Client: The target is aminopeptidase YpdF from Gammaproteobacteria, or possibly one domain of it.
Target sequence: MTLLASLRDWLTEQQLDAMVLSSRQNKQPHLGISTGSGYVVISHESAHILLDSRYYADVEARTQGYQLHLLDATGDAANLLI
Starting nanobody, numbered sequentially along its chain like the target: QVQLVESGGGLVQAGDSLRLSCAASGRTNRIFSMGWFRQAPGKERERVASILLFPGTTDYADSVKGRFTISRDNAKRTLYLQMNTLKPEDTAVYYCAAQSLSGRRYWGQGTQVTVSS

Here is the predicted structure of the unmutated complex.
């Protein structure tokens, strides 16, 4: 069972639509690097990595199965809201 | 606090359409995901559809794919569920839900949808 498959089973058990990973420890398995910035967002049918320009290209080259999004200069949850 | 108020439920015949609405108010700035769940009598609540507010990605339960569409009107802070080709097995109380970045989940009061054959 893949990491994403295990996390999605957990979403079902908890009756959640998605999870956001923001800590270095929780993000590292998905990014392949340790960073205090950025987010990983996992839903039942999608997986997303949100990073600023410092790490974007390196993580894009190293990851598979995620959609990558470039955070703007604010770099906060504003892009996660309407 | 976030408040969610559903509307649009009712009694319809199989094959009909309904549109559910969920108005969100309060401190919505930390909400990252919204969705619809349903619960039929004697059954566990199940996910129907959800949307990530960024980047807008949607997910659907297999039982409703192709029939139901989730959407949002950002200006009105309202989530919709368009339900087409309704079946008796869609009968349930439908709940709007939102998730905050803190991990907290908010629920609406529910709206009854009844589909007769």
């Amino acid at each position: 069972m893949t990491l994403l498959a295990s996390l999605r089973d957990w979403l079902t058990e908890q009756q959640l639509d998605a999870m956001v990973l923001s800590s270095r420890q929780n993000k590292q398995p998905h990014l392949g690097i340790s960073t205090g910035s950025g987010y990983v967002v996992i839903s039942h049918e999608s997986a997303h990595i949100l990073l600023d320009s410092r790490y974007y290209a390196d993580v894009e080259a190293r990851t598979q199965g995620y959609q990558l999004h470039l955070l703007d200069a604010t770099g906060d949850a504003a892009n996660l809201l309407i | 606090q976030v408040q969610l108020v559903e509307s649009g439920g009712g009694l319809v015949q199989a094959g009909d359409s309904l549109r559910l609405s969920c108005a969100a108010s309060g401190r919505t700035n930390r909400i990252f995901s919204m969705g619809w769940f349903r619960q039929a009598p004697g059954k566990e609540r199940e996910r129907v559809a959800s949307i990530l507010l960024f980047p807008g990605t949607t997910d659907y339960a297999d039982s409703v794919k192709g029939r139901f569409t989730i959407s949002r009107d950002n200006a009105k802070r309202t989530l919709y569920l368009q339900m087409n080709t309704l079946k008796p097995e869609d009968t349930a109380v439908y709940y709007c839900a939102a998730q905050s970045l803190s991990g907290r989940r908010y629920w609406g009061q529910g709206t009854q949808v009844t589909v007769s054959s």
All effects on binding here are presumably reasonable guesses by a structure prediction model; none is a measured result. Take first a mutant with three changes: Arg30 to Met in CDR1, plus Gln99 to Ile and Arg105 to Ile in CDR3. What is predicted?

Consultant: The predicted effect is negative, so the starting design remains the best design so far. In it, the binder's Arg105 forms a salt bridge with target Asp17, hydrogen-bonds to the backbone of Gln15 and packs against Leu16. Gln99 also packs on Leu16 and hydrogen-bonds to the backbone of Asp17 and Ala18, while Arg30 makes only slight contact with Leu81. With all three changed, the model no longer places the binder with confidence. Loss of charge and polarity beside Asp17 is a likely reason, but the three changes can't be separated.

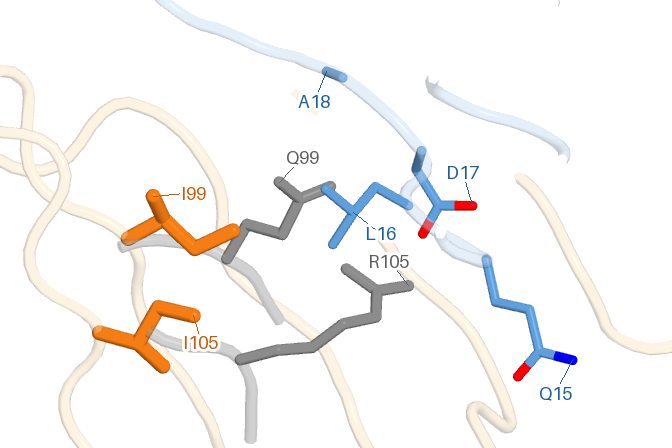
Gln99 to Ile and Arg105 to Ile, with the old side chains in gray, the new ones in orange and target residues Gln15, Leu16, Asp17 and Ala18 in blue. Here and below, any dashes link polar atoms that lie close in one sampled model; a bond that most other predictions lack is treated as absent in the text.

Client: Next, a single change in CDR2 of the starting design: Phe54 to Val. What does it do?

Consultant: Its predicted effect is negative, and Phe54 stays. That phenylalanine packs against Leu50, His69, Asn79 and Leu80 of the target. With valine there, the predicted placement becomes uncertain. Valine is smaller and has no aromatic ring, so it probably fills this largely greasy patch less well.

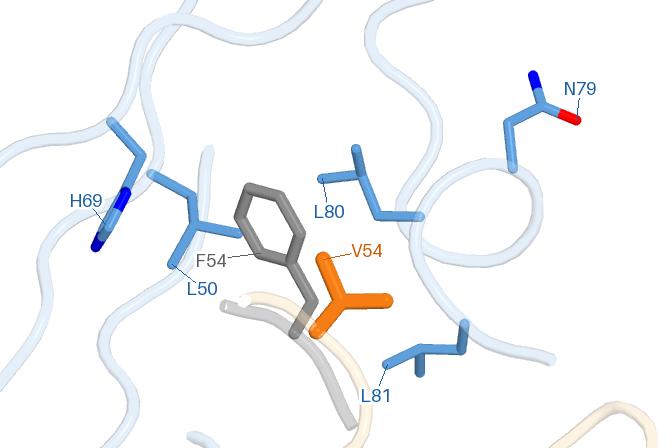
Phe54 to Val, shown with target residues Leu50, His69, Asn79, Leu80 and Leu81.

Client: What if Ile31 to Thr and Gly35 to Ala in CDR1 are combined with Leu52 to Gln in CDR2?

Consultant: Together they have a negative predicted effect, and none is kept. Leu52 packs on the target's Val41 and Ser43. Ile31 lightly touches Leu80 and Leu81, and Gly35 sits close to Asp17 without much contact. The mutant has no reliable predicted pose. Polar glutamine may suit the Val41 side of the patch less well than leucine, though nothing here shows which change matters most.

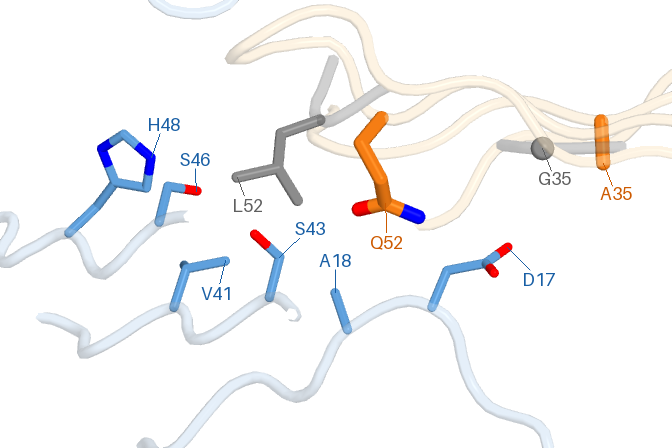
Leu52 to Gln and Gly35 to Ala, shown with target residues Asp17, Ala18, Val41, Ser43, Ser46 and His48.

Client: Now the neighbouring CDR2 position, still in the starting design: Leu53 to Asn.

Consultant: Here the predicted effect is positive, and Asn53 is carried forward. The side chain itself does little: leucine grazes Leu80, and asparagine makes similarly light contact with Asn79, Leu80 and Leu81. Differences appear elsewhere. Arg30 now hydrogen-bonds to target Tyr39, Ser33 to Asp17, and the backbone of Arg47 to Gln15. Some packing by Phe32, Phe37 and Leu52 is lost. The new polar contacts may outweigh that loss, but why a change at 53 would bring them is unclear.

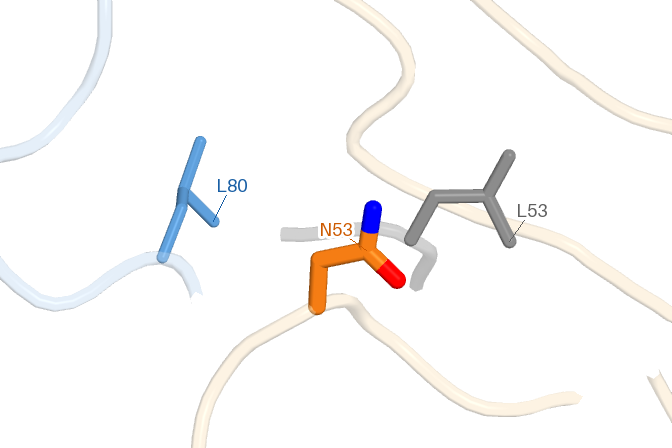
Leu53 to Asn, shown with target residue Leu80.

Client: With Asn53 in place, consider CDR1: Ser33 to Asp.

Consultant: The predicted effect is strongly negative, so Ser33 stays. In the best design so far, this serine hydrogen-bonds to the target's Asp17. The aspartate mutant loses its confident placement altogether. Putting a second negative charge beside Asp17 probably causes repulsion.

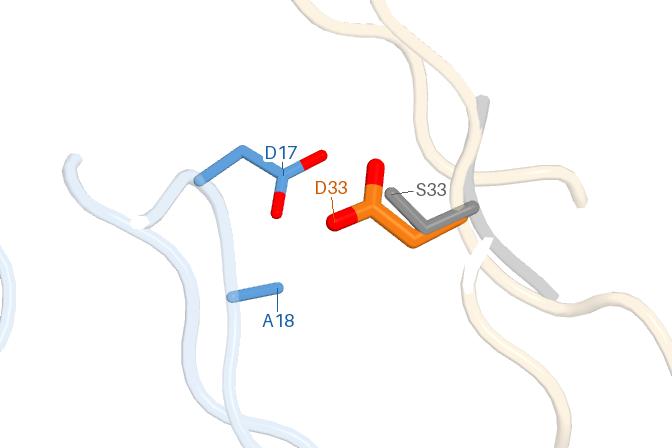
Ser33 to Asp, laid onto the earlier design's pose, with target residues Asp17 and Ala18.

Client: And a triple mutant: Gly35 to Thr in CDR1, Asn53 back to Leu in CDR2, and Arg105 to Lys in CDR3?

Consultant: Strongly negative, by prediction; all three are dropped. Beforehand, Gly35 has no steady contact with the target and Asn53 touches Asn79, Leu80 and Leu81 only lightly. Arg105 does more, with a salt bridge to Asp17 and a hydrogen bond to the backbone of Ala18. Afterwards the model offers no dependable pose. Lysine keeps the positive charge, so charge loss can't be the explanation, and the contacts don't show which change is responsible.

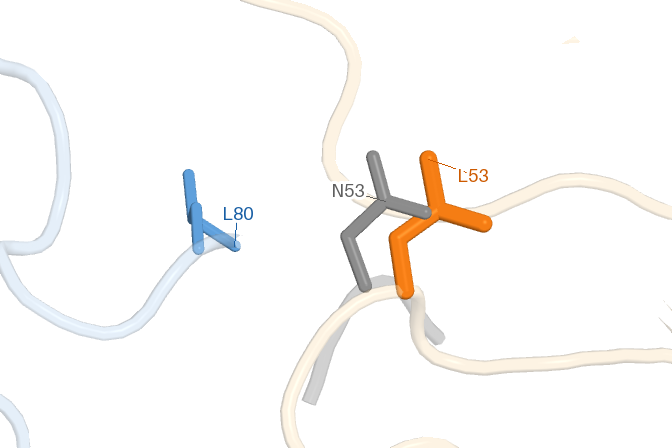
Asn53 to Leu, laid onto the earlier design's pose, with target residue Leu80.

Client: Return to position 33 in CDR1. What about Ser33 to Ala?

Consultant: Again the predicted effect is strongly negative, and serine is retained. Alanine is close to serine in size but lacks the hydroxyl group, so it cannot keep the side-chain hydrogen bond to target Asp17. Confidence in the pose disappears with it. Losing that polar contact is the likely reason.

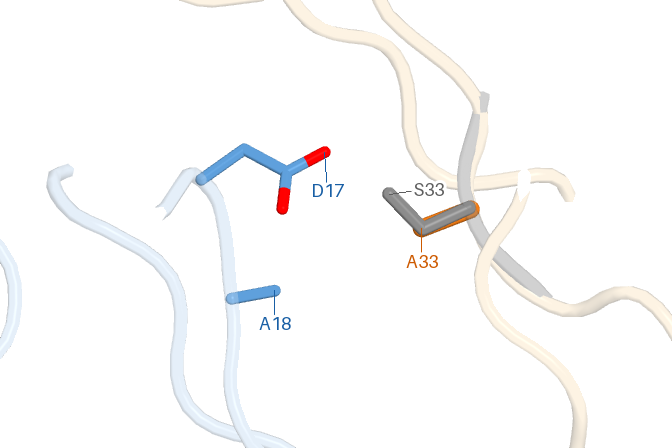
Ser33 to Ala, laid onto the earlier design's pose, with target residues Asp17 and Ala18.

Client: Also in CDR1, Arg30 to Phe, as a single change?

Consultant: This one carries a strongly negative predicted effect, leaving Arg30 in the best design so far. The arginine hydrogen-bonds to Tyr39 on the target. Phenylalanine is large enough to reach across a surface but has no polar group on its side chain to replace that bond, and the model finds no convincing placement for the mutant. The missing polarity is a reasonable explanation.

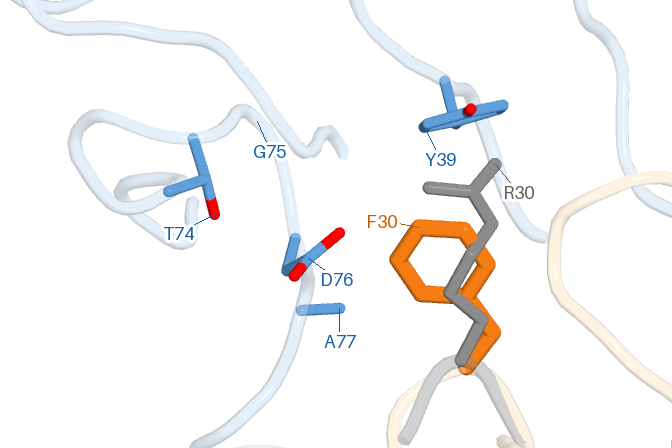
Arg30 to Phe, shown with target residues Tyr39, Thr74, Gly75, Asp76 and Ala77.

Client: In CDR2, Leu52 to Ile changes only the shape of a greasy side chain. How does it fare?

Consultant: The predicted effect is positive, and Ile52 joins Asn53 in the best design so far. Leu52 brushes against Ala18, Val41, Ser43, Ser46 and His48 without packing firmly on any of them. Isoleucine packs on Ser43. The two side chains are equally greasy and similar in size, so the different branching may simply fit better here.

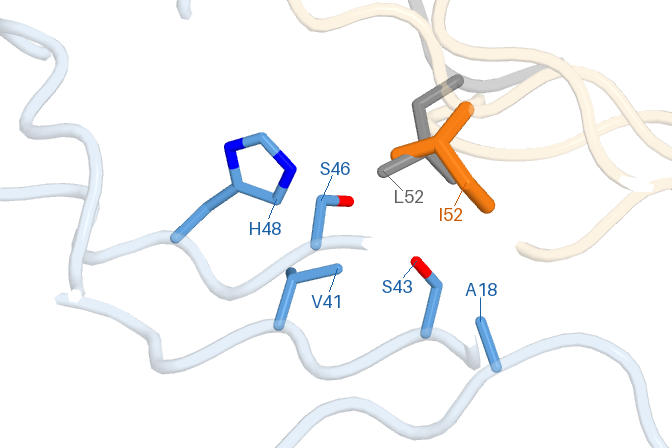
Leu52 to Ile, shown with target residues Ala18, Val41, Ser43, Ser46 and His48.

Client: Now Phe32 to Tyr in CDR1, which adds a hydroxyl to the ring.

Consultant: A negative effect is predicted, and Phe32 stays. Tyrosine still packs on the target's Val20 and Val41 and even gains a hydrogen bond to the backbone of Val20. Meanwhile, the binder's Arg105 loses its packing on Leu16. The added polarity may cost something in this greasy spot, but the contacts alone don't settle it.

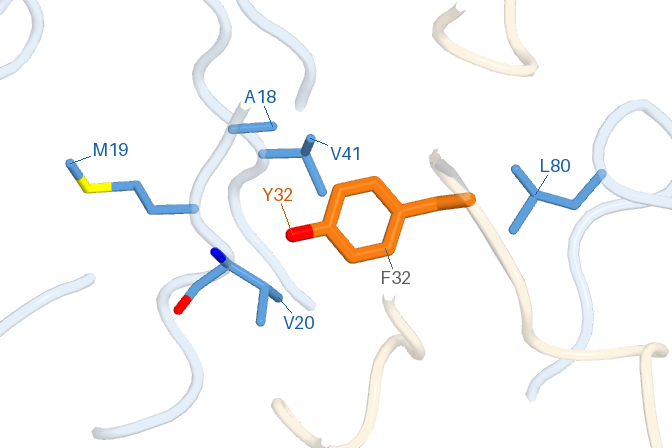
Phe32 to Tyr, shown with target residues Ala18, Met19, Val20, Val41 and Leu80.

Client: Pro55 to Ala, in CDR2?

Consultant: Positive, according to the prediction, so Ala55 is carried forward with Ile52 and Asn53. Proline has only a light contact with Gln67. Alanine makes equally light ones with His48, Gln67 and His69, while Leu101 of the binder stops packing on Leu50. Such small shifts don't really explain the gain; the smaller, less rigid residue may let the loop settle better.

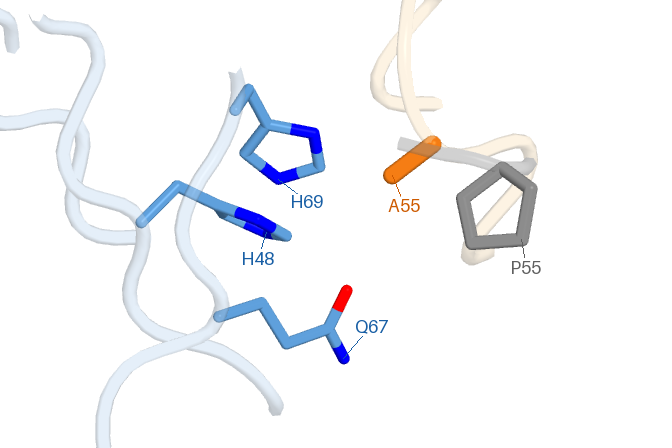
Pro55 to Ala, shown with target residues His48, Gln67 and His69.

Client: Next is a triple mutant: Ser50 to Asn and Asn53 to Leu in CDR2, with Gly103 to Ala in CDR3.

Consultant: The combined predicted effect is positive. Asn50, Leu53 and Ala103 all enter the best design so far, alongside Ile52 and Ala55. Position 50 packs on target Asp17 before and after, and position 103 touches Val20 lightly in both. Leu53 now packs on Leu80 and Leu81, where asparagine made only slight contact. Lys65 gains a salt bridge with Glu45, but Ser33 loses its hydrogen bond to Asp17, Arg45 loses one to the backbone of Gln14, and Asp59 no longer packs on His44. Greasy contact at 53 may help, yet the gain belongs to the trio, not to any one member.

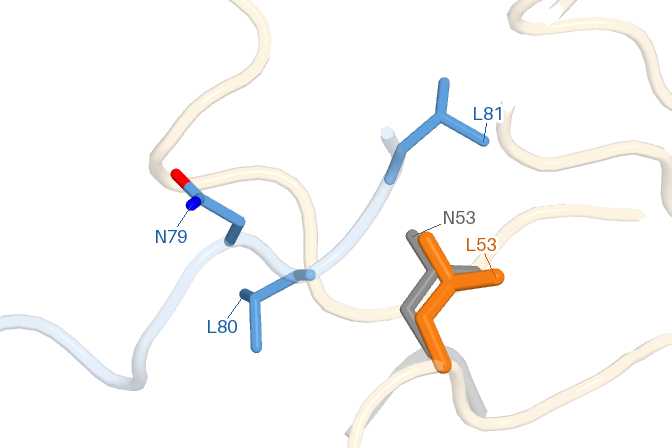
Asn53 to Leu, shown with target residues Asn79, Leu80 and Leu81.

Client: From there, what does Leu53 to Phe do?

Consultant: The predicted effect is neutral, and Leu53 is kept. Phenylalanine packs on Leu81 but not on Leu80. Elsewhere, Thr28 and Arg45 gain hydrogen bonds to the backbone of Ile82 and Gln14, and Ile31 pairs with Leu81, backbone to backbone. Against that, Ile52 no longer packs on Ser43, Phe54 loses Leu80, and Thr57 loses its hydrogen bond to Ser46. Gains and losses plausibly cancel.

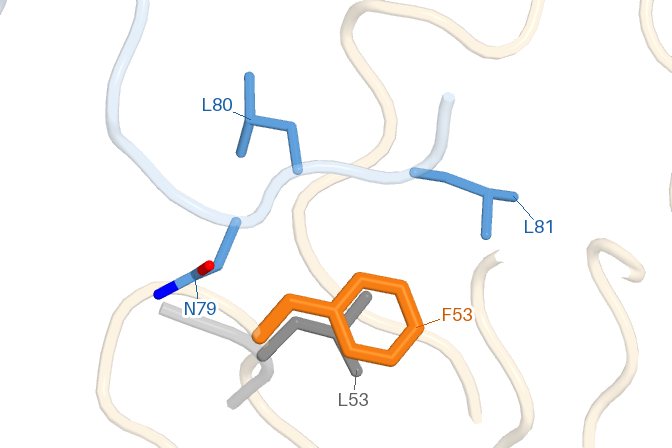
Leu53 to Phe, shown with target residues Asn79, Leu80 and Leu81.

Client: Ser100 to Gly, in CDR3?

Consultant: Its predicted effect is negative, so Ser100 remains. Both residues touch the target's Val20 only faintly, and the contacts give no reason for the drop. Glycine is more flexible, which might leave the loop less well ordered.

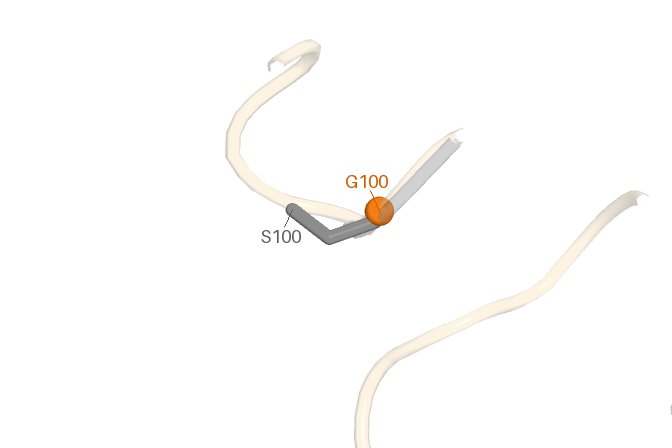
Ser100 to Gly, with no target residue close enough to be drawn.

Client: And Phe32 to Ile, back in CDR1?

Consultant: The prediction is strongly negative, and Phe32 holds its place. The phenylalanine packs on Val20 and Val41; isoleucine keeps Val20 but loses Val41. The binder's Phe54 also stops packing on Leu80. Isoleucine is greasy too, so the likely shortfall is the size and flat face of the aromatic ring.

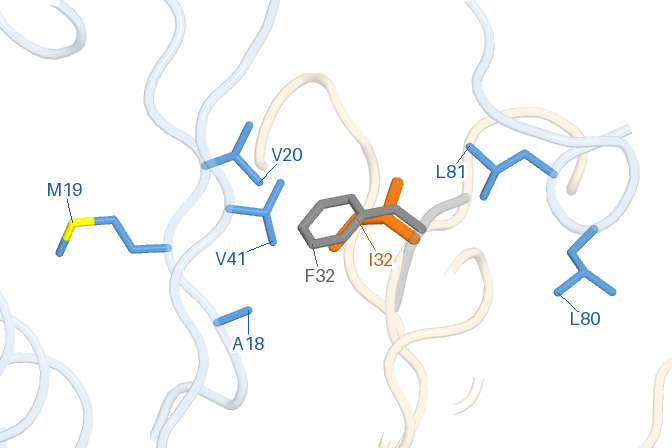
Phe32 to Ile, shown with target residues Ala18, Met19, Val20, Val41, Leu80 and Leu81.

Client: What about Arg30 to Gln, which removes the charge but keeps a polar side chain?

Consultant: Almost no change: the predicted effect is neutral, and Arg30 stays. Arginine hydrogen-bonds to Tyr39 and forms a salt bridge with Asp76. Glutamine gives up both but hydrogen-bonds to Asp76. A polar partner for that aspartate may be enough here, even without a full charge.

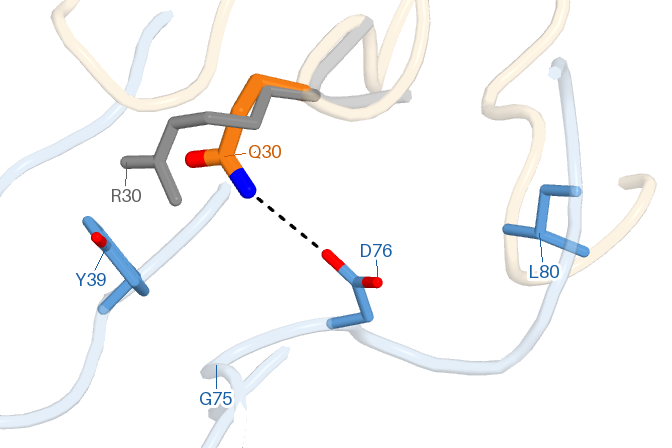
Arg30 to Gln, shown with target residues Tyr39, Gly75, Asp76 and Leu80.

Client: Consider one more combination: Ser33 to Met in CDR1, with Phe54 to Tyr and Thr57 to Ile in CDR2.

Consultant: The predicted effect is strongly negative, and none of the three is adopted. Ser33 lies lightly against Asp17 and Ala18. Phe54 packs on Val41, His48, Leu50, His69 and Leu80, and Thr57 hydrogen-bonds to Ser46. The mutant has no trustworthy pose. Isoleucine cannot make Thr57's side-chain hydrogen bond, which may contribute, but the shares of the three changes remain unknown.

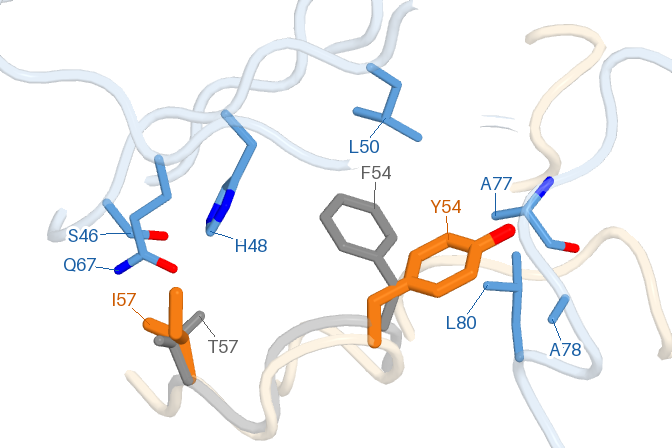
Phe54 to Tyr and Thr57 to Ile, laid onto the earlier design's pose, with target residues Ser46, His48, Leu50, Gln67, Ala77, Ala78 and Leu80.

Client: Which design is the overall best, then, and how does it differ from the start?

Consultant: It is the mutant that came out of the Ser50, Asn53 and Gly103 triple. It differs from the start by Ser50 to Asn, Leu52 to Ile, Pro55 to Ala and Gly103 to Ala, with position 53 back to its original leucine. Its predicted effect relative to the start is strongly positive, and its modelled interface is confident.
Final design: QVQLVESGGGLVQAGDSLRLSCAASGRTNRIFSMGWFRQAPGKERERVANIILFAGTTDYADSVKGRFTISRDNAKRTLYLQMNTLKPEDTAVYYCAAQSLSARRYWGQGTQVTVSS

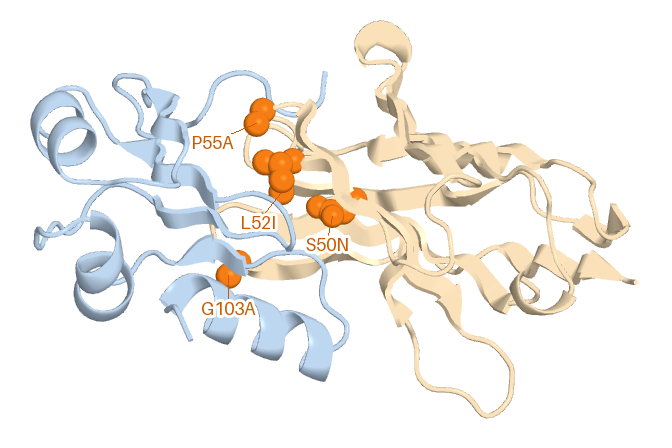
The whole final complex, with the target in pale blue, the binder in pale orange and the side chains that differ from the start as orange spheres.

Client: What does this target want from a binder?

Consultant: The predictions favor an aromatic, greasy core. Phe32 sits against Val20 and Val41, where both tyrosine and isoleucine do worse. Phe54 covers Val41, His48, Leu50, His69 and Leu80; valine is too little there, and tyrosine fails only in a combination. Isoleucine is preferred to leucine at 52, beside Ser43.

Around that core, polar groups matter. Position 30 should stay polar near Tyr39 and Asp76: arginine and glutamine score alike, while phenylalanine is strongly disfavored. Position 33, near Asp17, favors serine over aspartate or alanine, though its hydrogen bond is absent from the final model, so that bond can't be the whole story. Arg105 pairs with Asp17 and looks worth keeping, but its replacements were only tried alongside other changes.

Position 53 depends on its surroundings: asparagine helps the starting design, leucine returns within a favorable trio, and phenylalanine is neutral. Alanine is favored at 55 and serine at 100, for reasons the contacts leave open. Asn50 and Ala103 are supported only as part of that trio. Lys65, which pairs with Glu45 in the final model, is untested.

What the predictions advise against is extra negative charge beside Asp17, a purely greasy side chain at position 30, and shrinking or reshaping the aromatic residues at 32 and 54.